The target is the outer membrane lipoprotein carrier protein LolA from Halopseudomonas.

Target sequence: MRRLLLLVAMVFSLPAAAELDSTTLGAQLAEHSPQCSHFAQTRWLDDLEAELASNGYFQRSDNALIWQTLTPVDSRLVLRADNPELPLAYQVILPVLNGLLGGDWAALQEHFSVELSGELGDWQAALKPTDSVVAERLKHLQVRGGEQVRQLQIDFVSGDRMTLQLSPADCAALPGDSGAS

Starting binder sequence: GGELWPELSTEEDFRALKEAVDLLPKYPGDPDAEAEIARIRAGLPERSQKFLDAILERFRARLAQ

Predicted complex (target, then binder):
């Protein structure tokens, strides 16, 4: 009888792990989101059956995400909701980038179903569009990170793919911030 | 086309770029194919030329392996 009581007590000591949910993750990303980041981008260009590698940085401001490609072609995009000059594909991915990079996960879930796994320090997210306008362009996304987003993969309906690797950057050290260009 | 291609401004540039890119694997090492690629490239705006050069560089590197 005494030995059986000890075994039953051990069953009740299962730890309550911190559950990963979209609200908690969104708060972590918002708190630790970088103002500036380097990116290494790979695009699979399905119509060409070709790969393109790009490097650059992004910079977050109050109402825009500045997307500066440095190689192979110097290109600056101002990702703002009211910018009619953006190509349609970038207008579609803008809410995704802002939500993921800024931690506005609630806004992201208005247009995507999100499946989270892992821990706050090392998590993955699978996103599928629930909005028919978005679903015409985007097939699904895979995201990995910790305190910040580290990697994003976007699969497009066209068969194109974009992969981003992100690392923190010092805003003062960026070429575009100096205003020299 | 052009959804992931902010470097290209027109469908005409995309078609020209595709025509040029397709020649490398189809006719590897062919001087006539290289001359045609150069002709197509010369007709592109500078930004499209740089974009084409970046793609062709990766293709040529793969074909050399």
């Amino acid at each position: 009888m005494r030995r059986l009581l000890l075994l039953v007590a051990m069953v009740f000591s299962l730890p309550a792990a911190a559950e990963l949910d979209s609200t908690t993750l969104g708060a972590q990303l918002a708190e630790h989101s970088p103002q500036c980041s380097h990116f290494a981008q790979t695009r699979w260009l399905d119509d060409l059956e070709a790969e393109l590698a790009s490097n650059g940085y992004f910079q977050r401001s109050d109402n825009a995400l500045i997307w500066q490609t440095l190689t192979p072609v110097d290109s600056r995009l101002v990702l703002r909701a009211d910018n009619p000059e953006l190509p349609l594909a970038y207008q579609v991915i803008l809410p995704v980038l802002n939500g993921l990079l800024g931690g506005d996960w609630a806004a992201l879930q208005e247009h995507f179903s999100v499946e989270l796994s892992g821990e706050l320090g090392d998590w993955q997210a699978a996103l599928k569009p629930t909005d028919s306008v978005v679903a015409e362009r985007l097939k699904h996304l895979q995201v990995r990170g910790g305190e910040q987003v580290r990697q994003l993969q976007i699969d497009f309906v066209s068969g194109d793919r974009m992969t981003l690797q992100l690392s923190p950057a010092d805003c003062a050290a960026l070429p575009g911030d100096s205003g020299a260009s | 086309g052009g959804e992931l291609w902010p470097e290209l401004s027109t469908e005409e540039d995309f078609r020209a770029l595709k025509e040029a890119v397709d020649l490398l694997p189809k006719y590897p090492g062919d001087p006539d194919a290289e001359a045609e690629i150069a002709r197509i490239r010369a007709g592109l705006p500078e930004r499209s030329q740089k974009f084409l050069d970046a793609i062709l560089e990766r293709f040529r590197a793969r074909l050399a392996q």

All structures and binding outcomes here are computed predictions, and none has been measured in an experiment.

## Design 1: L17W

The starting binder is the first baseline. L17W enlarges Leu17, which sits in its first helix and rests against target Leu48. Predicted affinity decreases, and the mutation is dropped. The variant cannot be placed reliably on LolA, so its contacts are unknown, but tryptophan may be too bulky for the space beside Leu48.

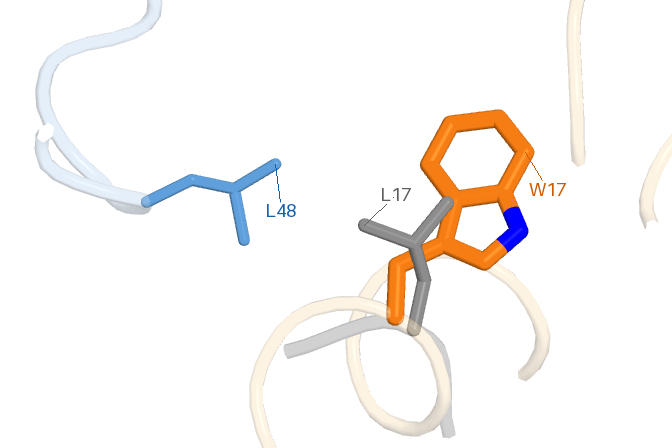
L17W overlaid on the baseline pose beside target Leu48, with the old side chain gray, the new one orange and the target blue. These views use one predicted model apiece and draw its polar contacts as dashes; the text goes by what most predictions agree on, which may be fewer bonds.

## Design 2: F14G and R47E

F14G removes a first-helix ring that lies against target Asp47 and Leu48. R47E reverses the charge of binder Arg47, a third-helix residue hydrogen-bonded to the backbone of target Asp74. The modelled interaction gets much weaker, and neither mutation is kept. No dependable pose emerges. Lost packing, a helix loosened by glycine or the missing hydrogen bond could each contribute.

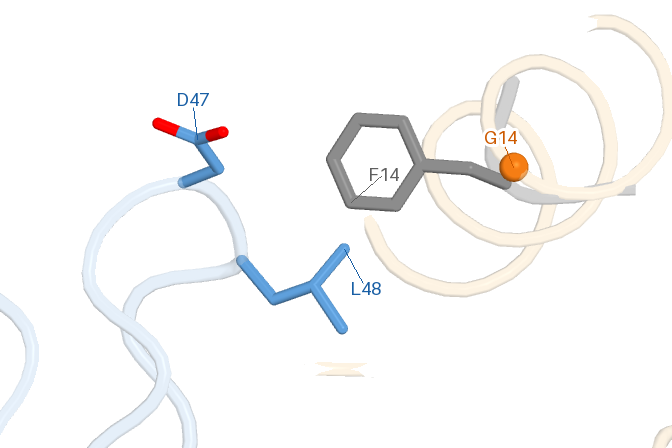
F14G overlaid on the baseline pose, with target Asp47 and Leu48.

## Design 3: W5T

Trp5, in the binder's N-terminal loop, touches target Leu45 and Leu48. Replacing it with threonine is predicted to destabilize the complex greatly, so Trp5 stays. The new binding geometry is uncertain, but a small polar side chain probably cannot cover these leucines as the indole does.

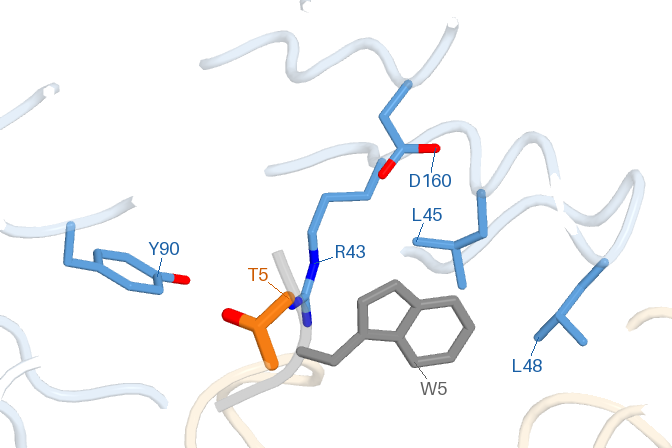
W5T overlaid on the baseline pose, with target residues including Leu45 and Leu48.

## Design 4: E7A and R47N

E7A trims binder Glu7, a loop residue that forms a salt bridge with target Arg43 and touches Val73. R47N shortens the arginine that bonds to the backbone of target Asp74. The pair is expected to reduce affinity sharply, and the baseline stands. There is no trustworthy pose to inspect. Alanine cannot form the salt bridge, a plausible cause, though the asparagine may also matter.

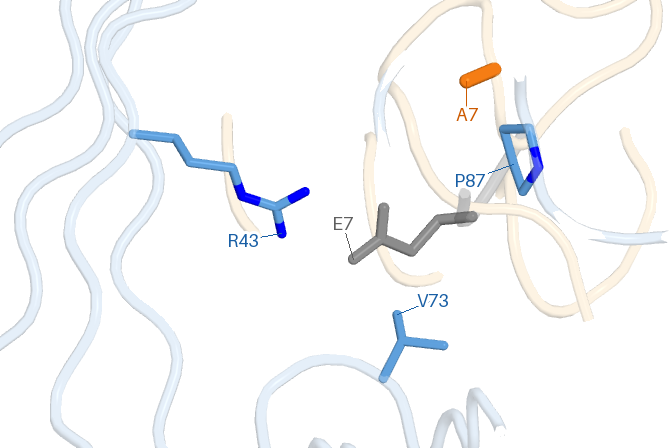
E7A overlaid on the baseline pose, with target Arg43, Val73 and Pro87.

## Design 5: E3W and R62H

E3W replaces a loop glutamate that touches target Ala89 and pairs with Arg137, while R62H replaces a third-helix arginine paired with target Glu51. Predicted affinity decreases, and both mutations are discarded. The binder's placement is unresolved, but giving up salt bridges at both ends of its chain may account for the loss.

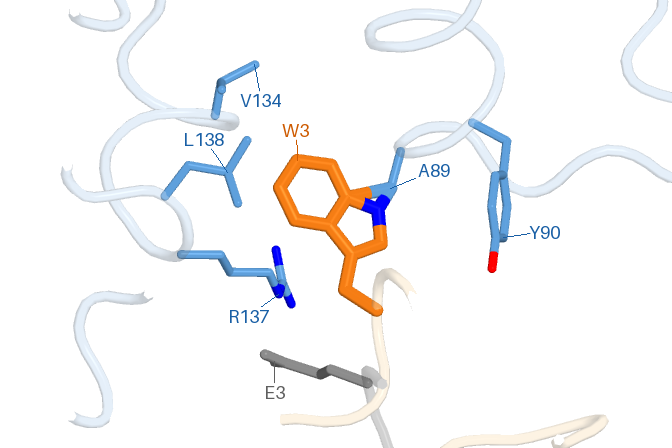
E3W with target residues including Ala89, Tyr90 and Arg137.

## Design 6: E7D

E7D keeps the charge of binder Glu7, the partner of target Arg43 and Val73, and shortens it by one methylene. The modelled interaction becomes far weaker, so glutamate remains. Although no reliable pose is available, the result suggests that charge alone is insufficient and that the carboxylate needs glutamate's reach.

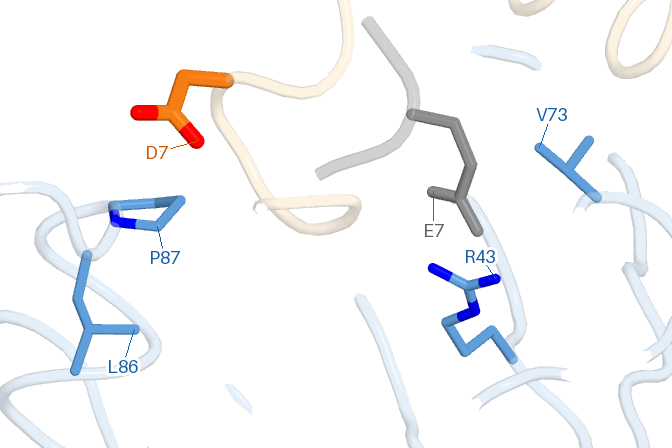
E7D overlaid on the baseline pose, with target residues including Arg43 and Val73.

## Design 7: F51I

F51I puts isoleucine in place of Phe51, which meets target Leu52 from the binder's third helix. Predicted affinity increases greatly, and this design becomes the baseline. Ile51 still contacts Leu52, and binder Arg47 now lies against target Val73. Binder Leu17 and Phe59 ease away from target Leu48 and Ala50, respectively. These contacts do not readily explain so large a gain; perhaps the smaller side chain lets the helix seat better.

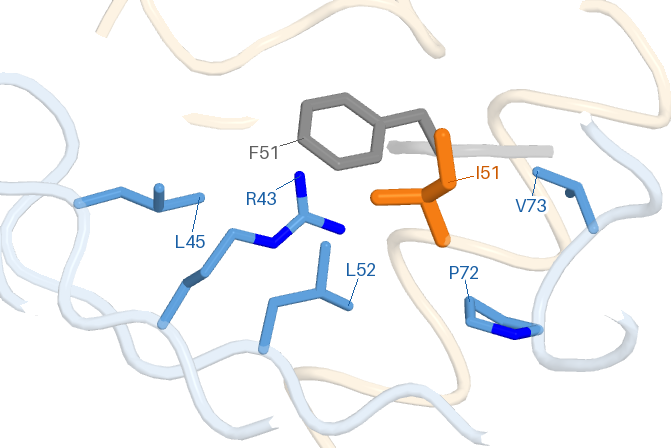
F51I with target residues including Leu52, Pro72 and Val73.

## Design 8: S9F and L17V

S9F adds a ring at binder Ser9, a loop position with no consistent target contact. L17V shrinks Leu17, which now only grazes target Leu48. Together they are predicted to stabilize the complex, and both join the baseline. Val17 sits against Leu48, while Phe9 just brushes it. Binder Leu4 also gains contact with target Met162, and binder Trp5 hydrogen-bonds to target Asp47. A better fit around Leu48 may be responsible, though neither mutation can be credited alone.

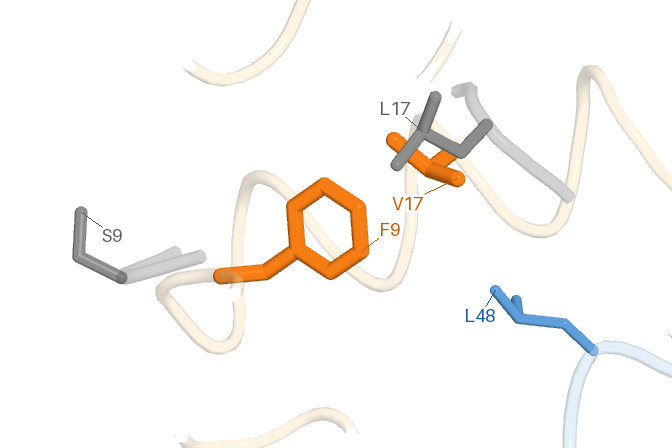
L17V and S9F with target Leu48.

## Design 9: L4F and L8F

Two leucines in the binder loop become phenylalanine. Leu4 touches target Arg43, Phe156, Asp160 and Met162, with a backbone hydrogen bond to Asp160, and Leu8 touches target Arg43, Leu45 and Leu52. The modelled interaction gets weaker, so both leucines stay. Phe4 retains the old contacts and adds target Ala89, whereas Phe8 loses Leu45. Rigid rings may fit this surface less well at one or both positions.

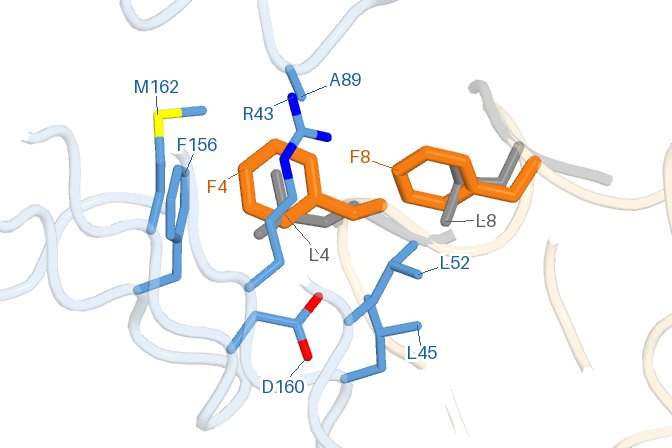
L4F and L8F with target residues including Arg43, Leu45, Leu52 and Phe156.

## Design 10: E3F and K50R

E3F replaces binder Glu3, which pairs with target Arg137, touches Phe156 and makes a backbone hydrogen bond to Asp160. K50R alters a third-helix lysine resting on target Val73. The combination is expected to reduce affinity and is set aside. Phe3 merely skims target Asp47, and binder Leu4 loses target Arg43 and Met162. Arg50 keeps Val73 and bonds to the backbone of target Pro72, but the loosened loop probably outweighs that addition.

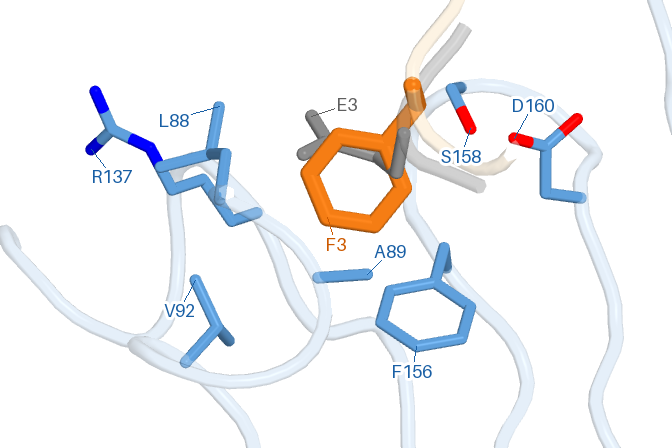
E3F with target residues including Arg137, Phe156 and Asp160.

## Design 11: E7V and L8D

E7V replaces binder Glu7, which in this baseline pairs with target Arg43, hydrogen-bonds to Ser75 and touches Pro87 and Tyr90. L8D puts a charge where binder Leu8 meets target Arg43, Leu45 and Leu52. Predicted affinity decreases steeply, leaving the baseline unchanged.

The binder shifts to a different pose. Val7 keeps only Tyr90, Asp8 hydrogen-bonds to target Gln41, Ser54, Thr69 and Ser75, and binder Trp5 reaches target Ile93, Leu97 and Ile154. Backbone hydrogen bonds disappear between binder Gly2 and target Asp47, and from binder Glu3 and Leu4 to target Asp160. The new contacts apparently cannot make up for the loop's lost anchors.

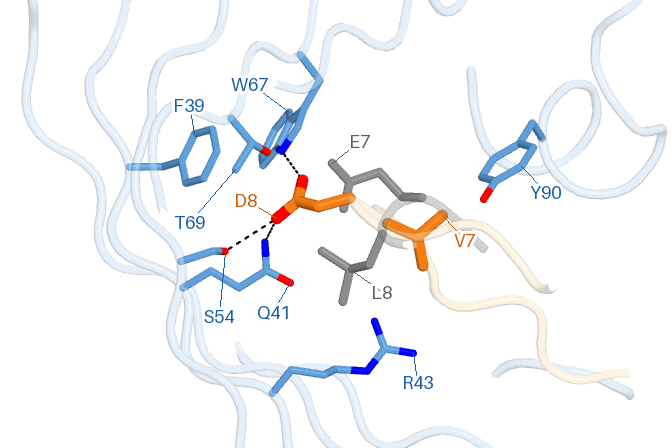
L8D and E7V, with the baseline binder overlaid on the new pose and target residues including Gln41, Arg43, Thr69 and Tyr90.

## Design 12: E3D and I51F

E3D shortens the binder glutamate that engages target Arg137, Phe156 and Asp160. I51F restores phenylalanine where Ile51 touches target Leu52 and Val73. This design is predicted to destabilize the complex markedly and is not kept. Asp3 hydrogen-bonds to target Ser158, but loses the salt bridge and sits near the like charge of Asp160. Phe51 keeps both partners, yet binder Leu8 loses Leu52 and binder Ala54 loses target Pro72. Design 7 suggests that the ring is costly, and charge repulsion may add to the penalty.

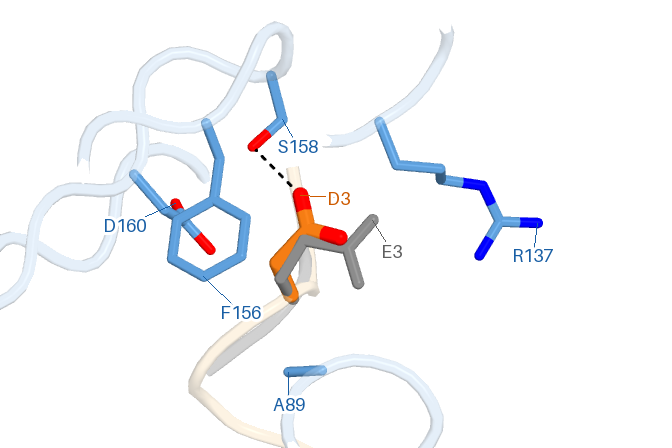
E3D with target residues including Arg137, Ser158 and Asp160.

## Design 13: I51R and R58K

I51R introduces a charge against target Leu52 and Val73. R58K swaps in lysine for binder Arg58, which lies along target Glu51 and forms a salt bridge with it. A large drop in predicted affinity follows, and the baseline holds. Without a credible pose the cause is uncertain, but arginine is probably hard to bury in a nonpolar patch, and lysine may pair less well with Glu51.

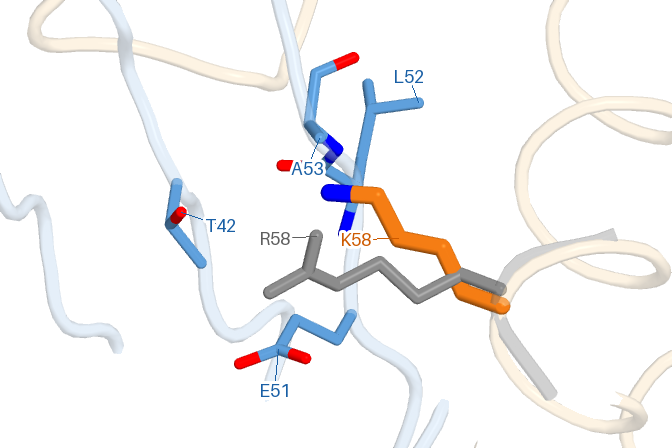
R58K overlaid on the baseline pose, with target Thr42, Glu51, Leu52 and Ala53.

## Design 14: A54L and R58M

In the binder's third helix, A54L enlarges an alanine touching target Pro72, and R58M removes the charge paired with target Glu51. The modelled interaction gets much weaker, and neither is carried forward. The variant has no well-defined placement. Leucine may crowd Pro72 and methionine cannot form the salt bridge, but their effects cannot be separated.

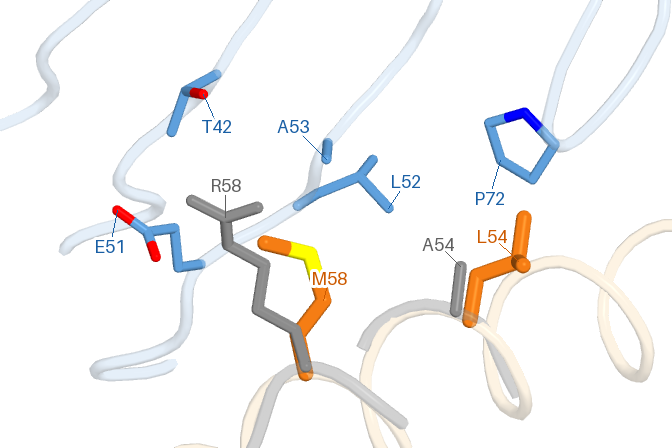
R58M and A54L overlaid on the baseline pose, with target residues including Glu51 and Pro72.

## Design 15: L8M and I55Y

L8M changes the loop leucine that contacts target Arg43, Leu45 and Leu52, and I55Y changes a third-helix isoleucine that also meets Leu52. The mutations are expected to reduce affinity substantially and are dropped. Met8 keeps the same partners, while Tyr55 spreads across target Leu48, Ala50, Glu51 and Leu52. The contacts do not explain the loss, though tyrosine's bulk or methionine's flexibility could carry a cost.

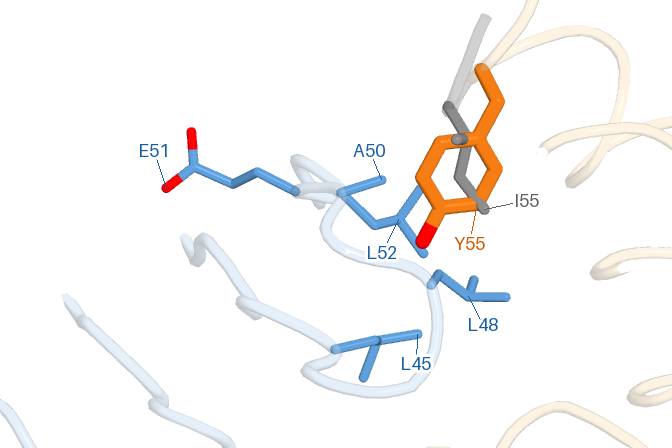
I55Y with target residues including Leu48, Ala50, Glu51 and Leu52.

## Design 16: F14Y and K50T

F14Y adds a hydroxyl to the binder ring lying against target Asp47 and Leu48, and K50T shortens the lysine on target Val73. The modelled interaction gets stronger, and both mutations enter the baseline. Tyr14 keeps the ring's contacts, and Thr50 touches target Pro72 as well as Val73. Binder Arg62 gains contact with target Trp44 and a hydrogen bond to the backbone of Glu49, while binder Trp5 loses its bond to Asp47. Compact threonine may fit closely against Pro72, and tyrosine may suit the polar edge near Asp47, but neither is tested alone.

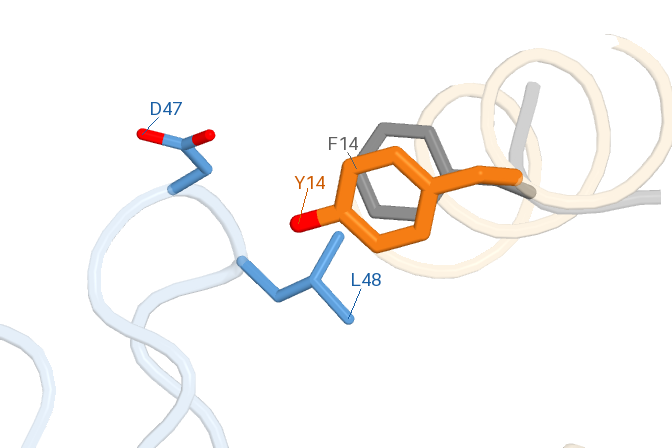
F14Y with target Asp47 and Leu48.

## The resulting binder

Design 16 is the best overall. It carries S9F, F14Y, L17V, K50T and F51I, and its predicted affinity is far higher than that of the starting binder, with a confidently modelled interface.

Final binder sequence: GGELWPELFTEEDYRAVKEAVDLLPKYPGDPDAEAEIARIRAGLPERSQTILDAILERFRARLAQ

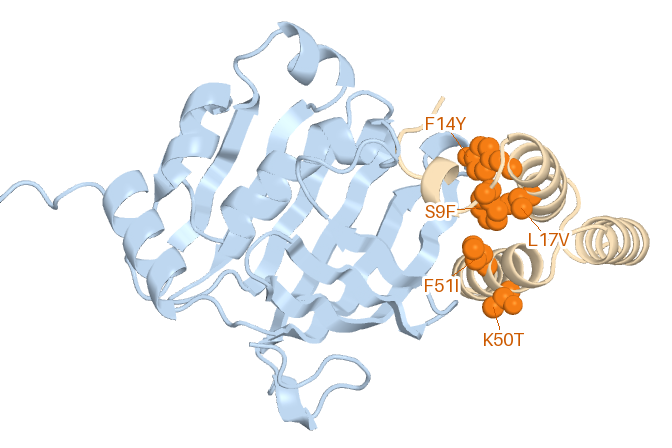
The whole final complex, with the target pale blue, the binder pale orange and side chains that differ from the start as orange spheres.

## What LolA wants from a binder

In the binder's N-terminal loop, the predictions favor glutamates at positions 3 and 7 to reach target Arg137 and Arg43. They also favor leucines at 4 and 8, the first against target Phe156 and the second against Leu45 and Leu52, with the loop backbone bonded to target Asp160. Tryptophan is strongly preferred to threonine at binder position 5, although it is not among the final design's main contacts.

In the first helix, the favored arrangement is an aromatic ring at 14 and lysine at 18 against target Asp47 and Leu48, with a modest aliphatic side chain at 17.

In the third helix, the predictions favor compact side chains facing target Leu52, Pro72 and Val73. Binder Ile51 has the clearest support, while the evidence for Thr50, Ala54 and Ile55 comes from paired mutations. Binder arginines flank this patch, with Arg47 on target Val73, Arg58 paired with target Glu51, and Arg62 at target Trp44 and Glu49.

The single mutations argue against shortening binder Glu7, placing tryptophan at 17 or using phenylalanine at 51. Less directly, the paired mutations disfavor losing the salt bridges, putting charges at 8 or 51, and adding bulk at 4, 8, 54 or 55, even when the larger side chain touches more of the target.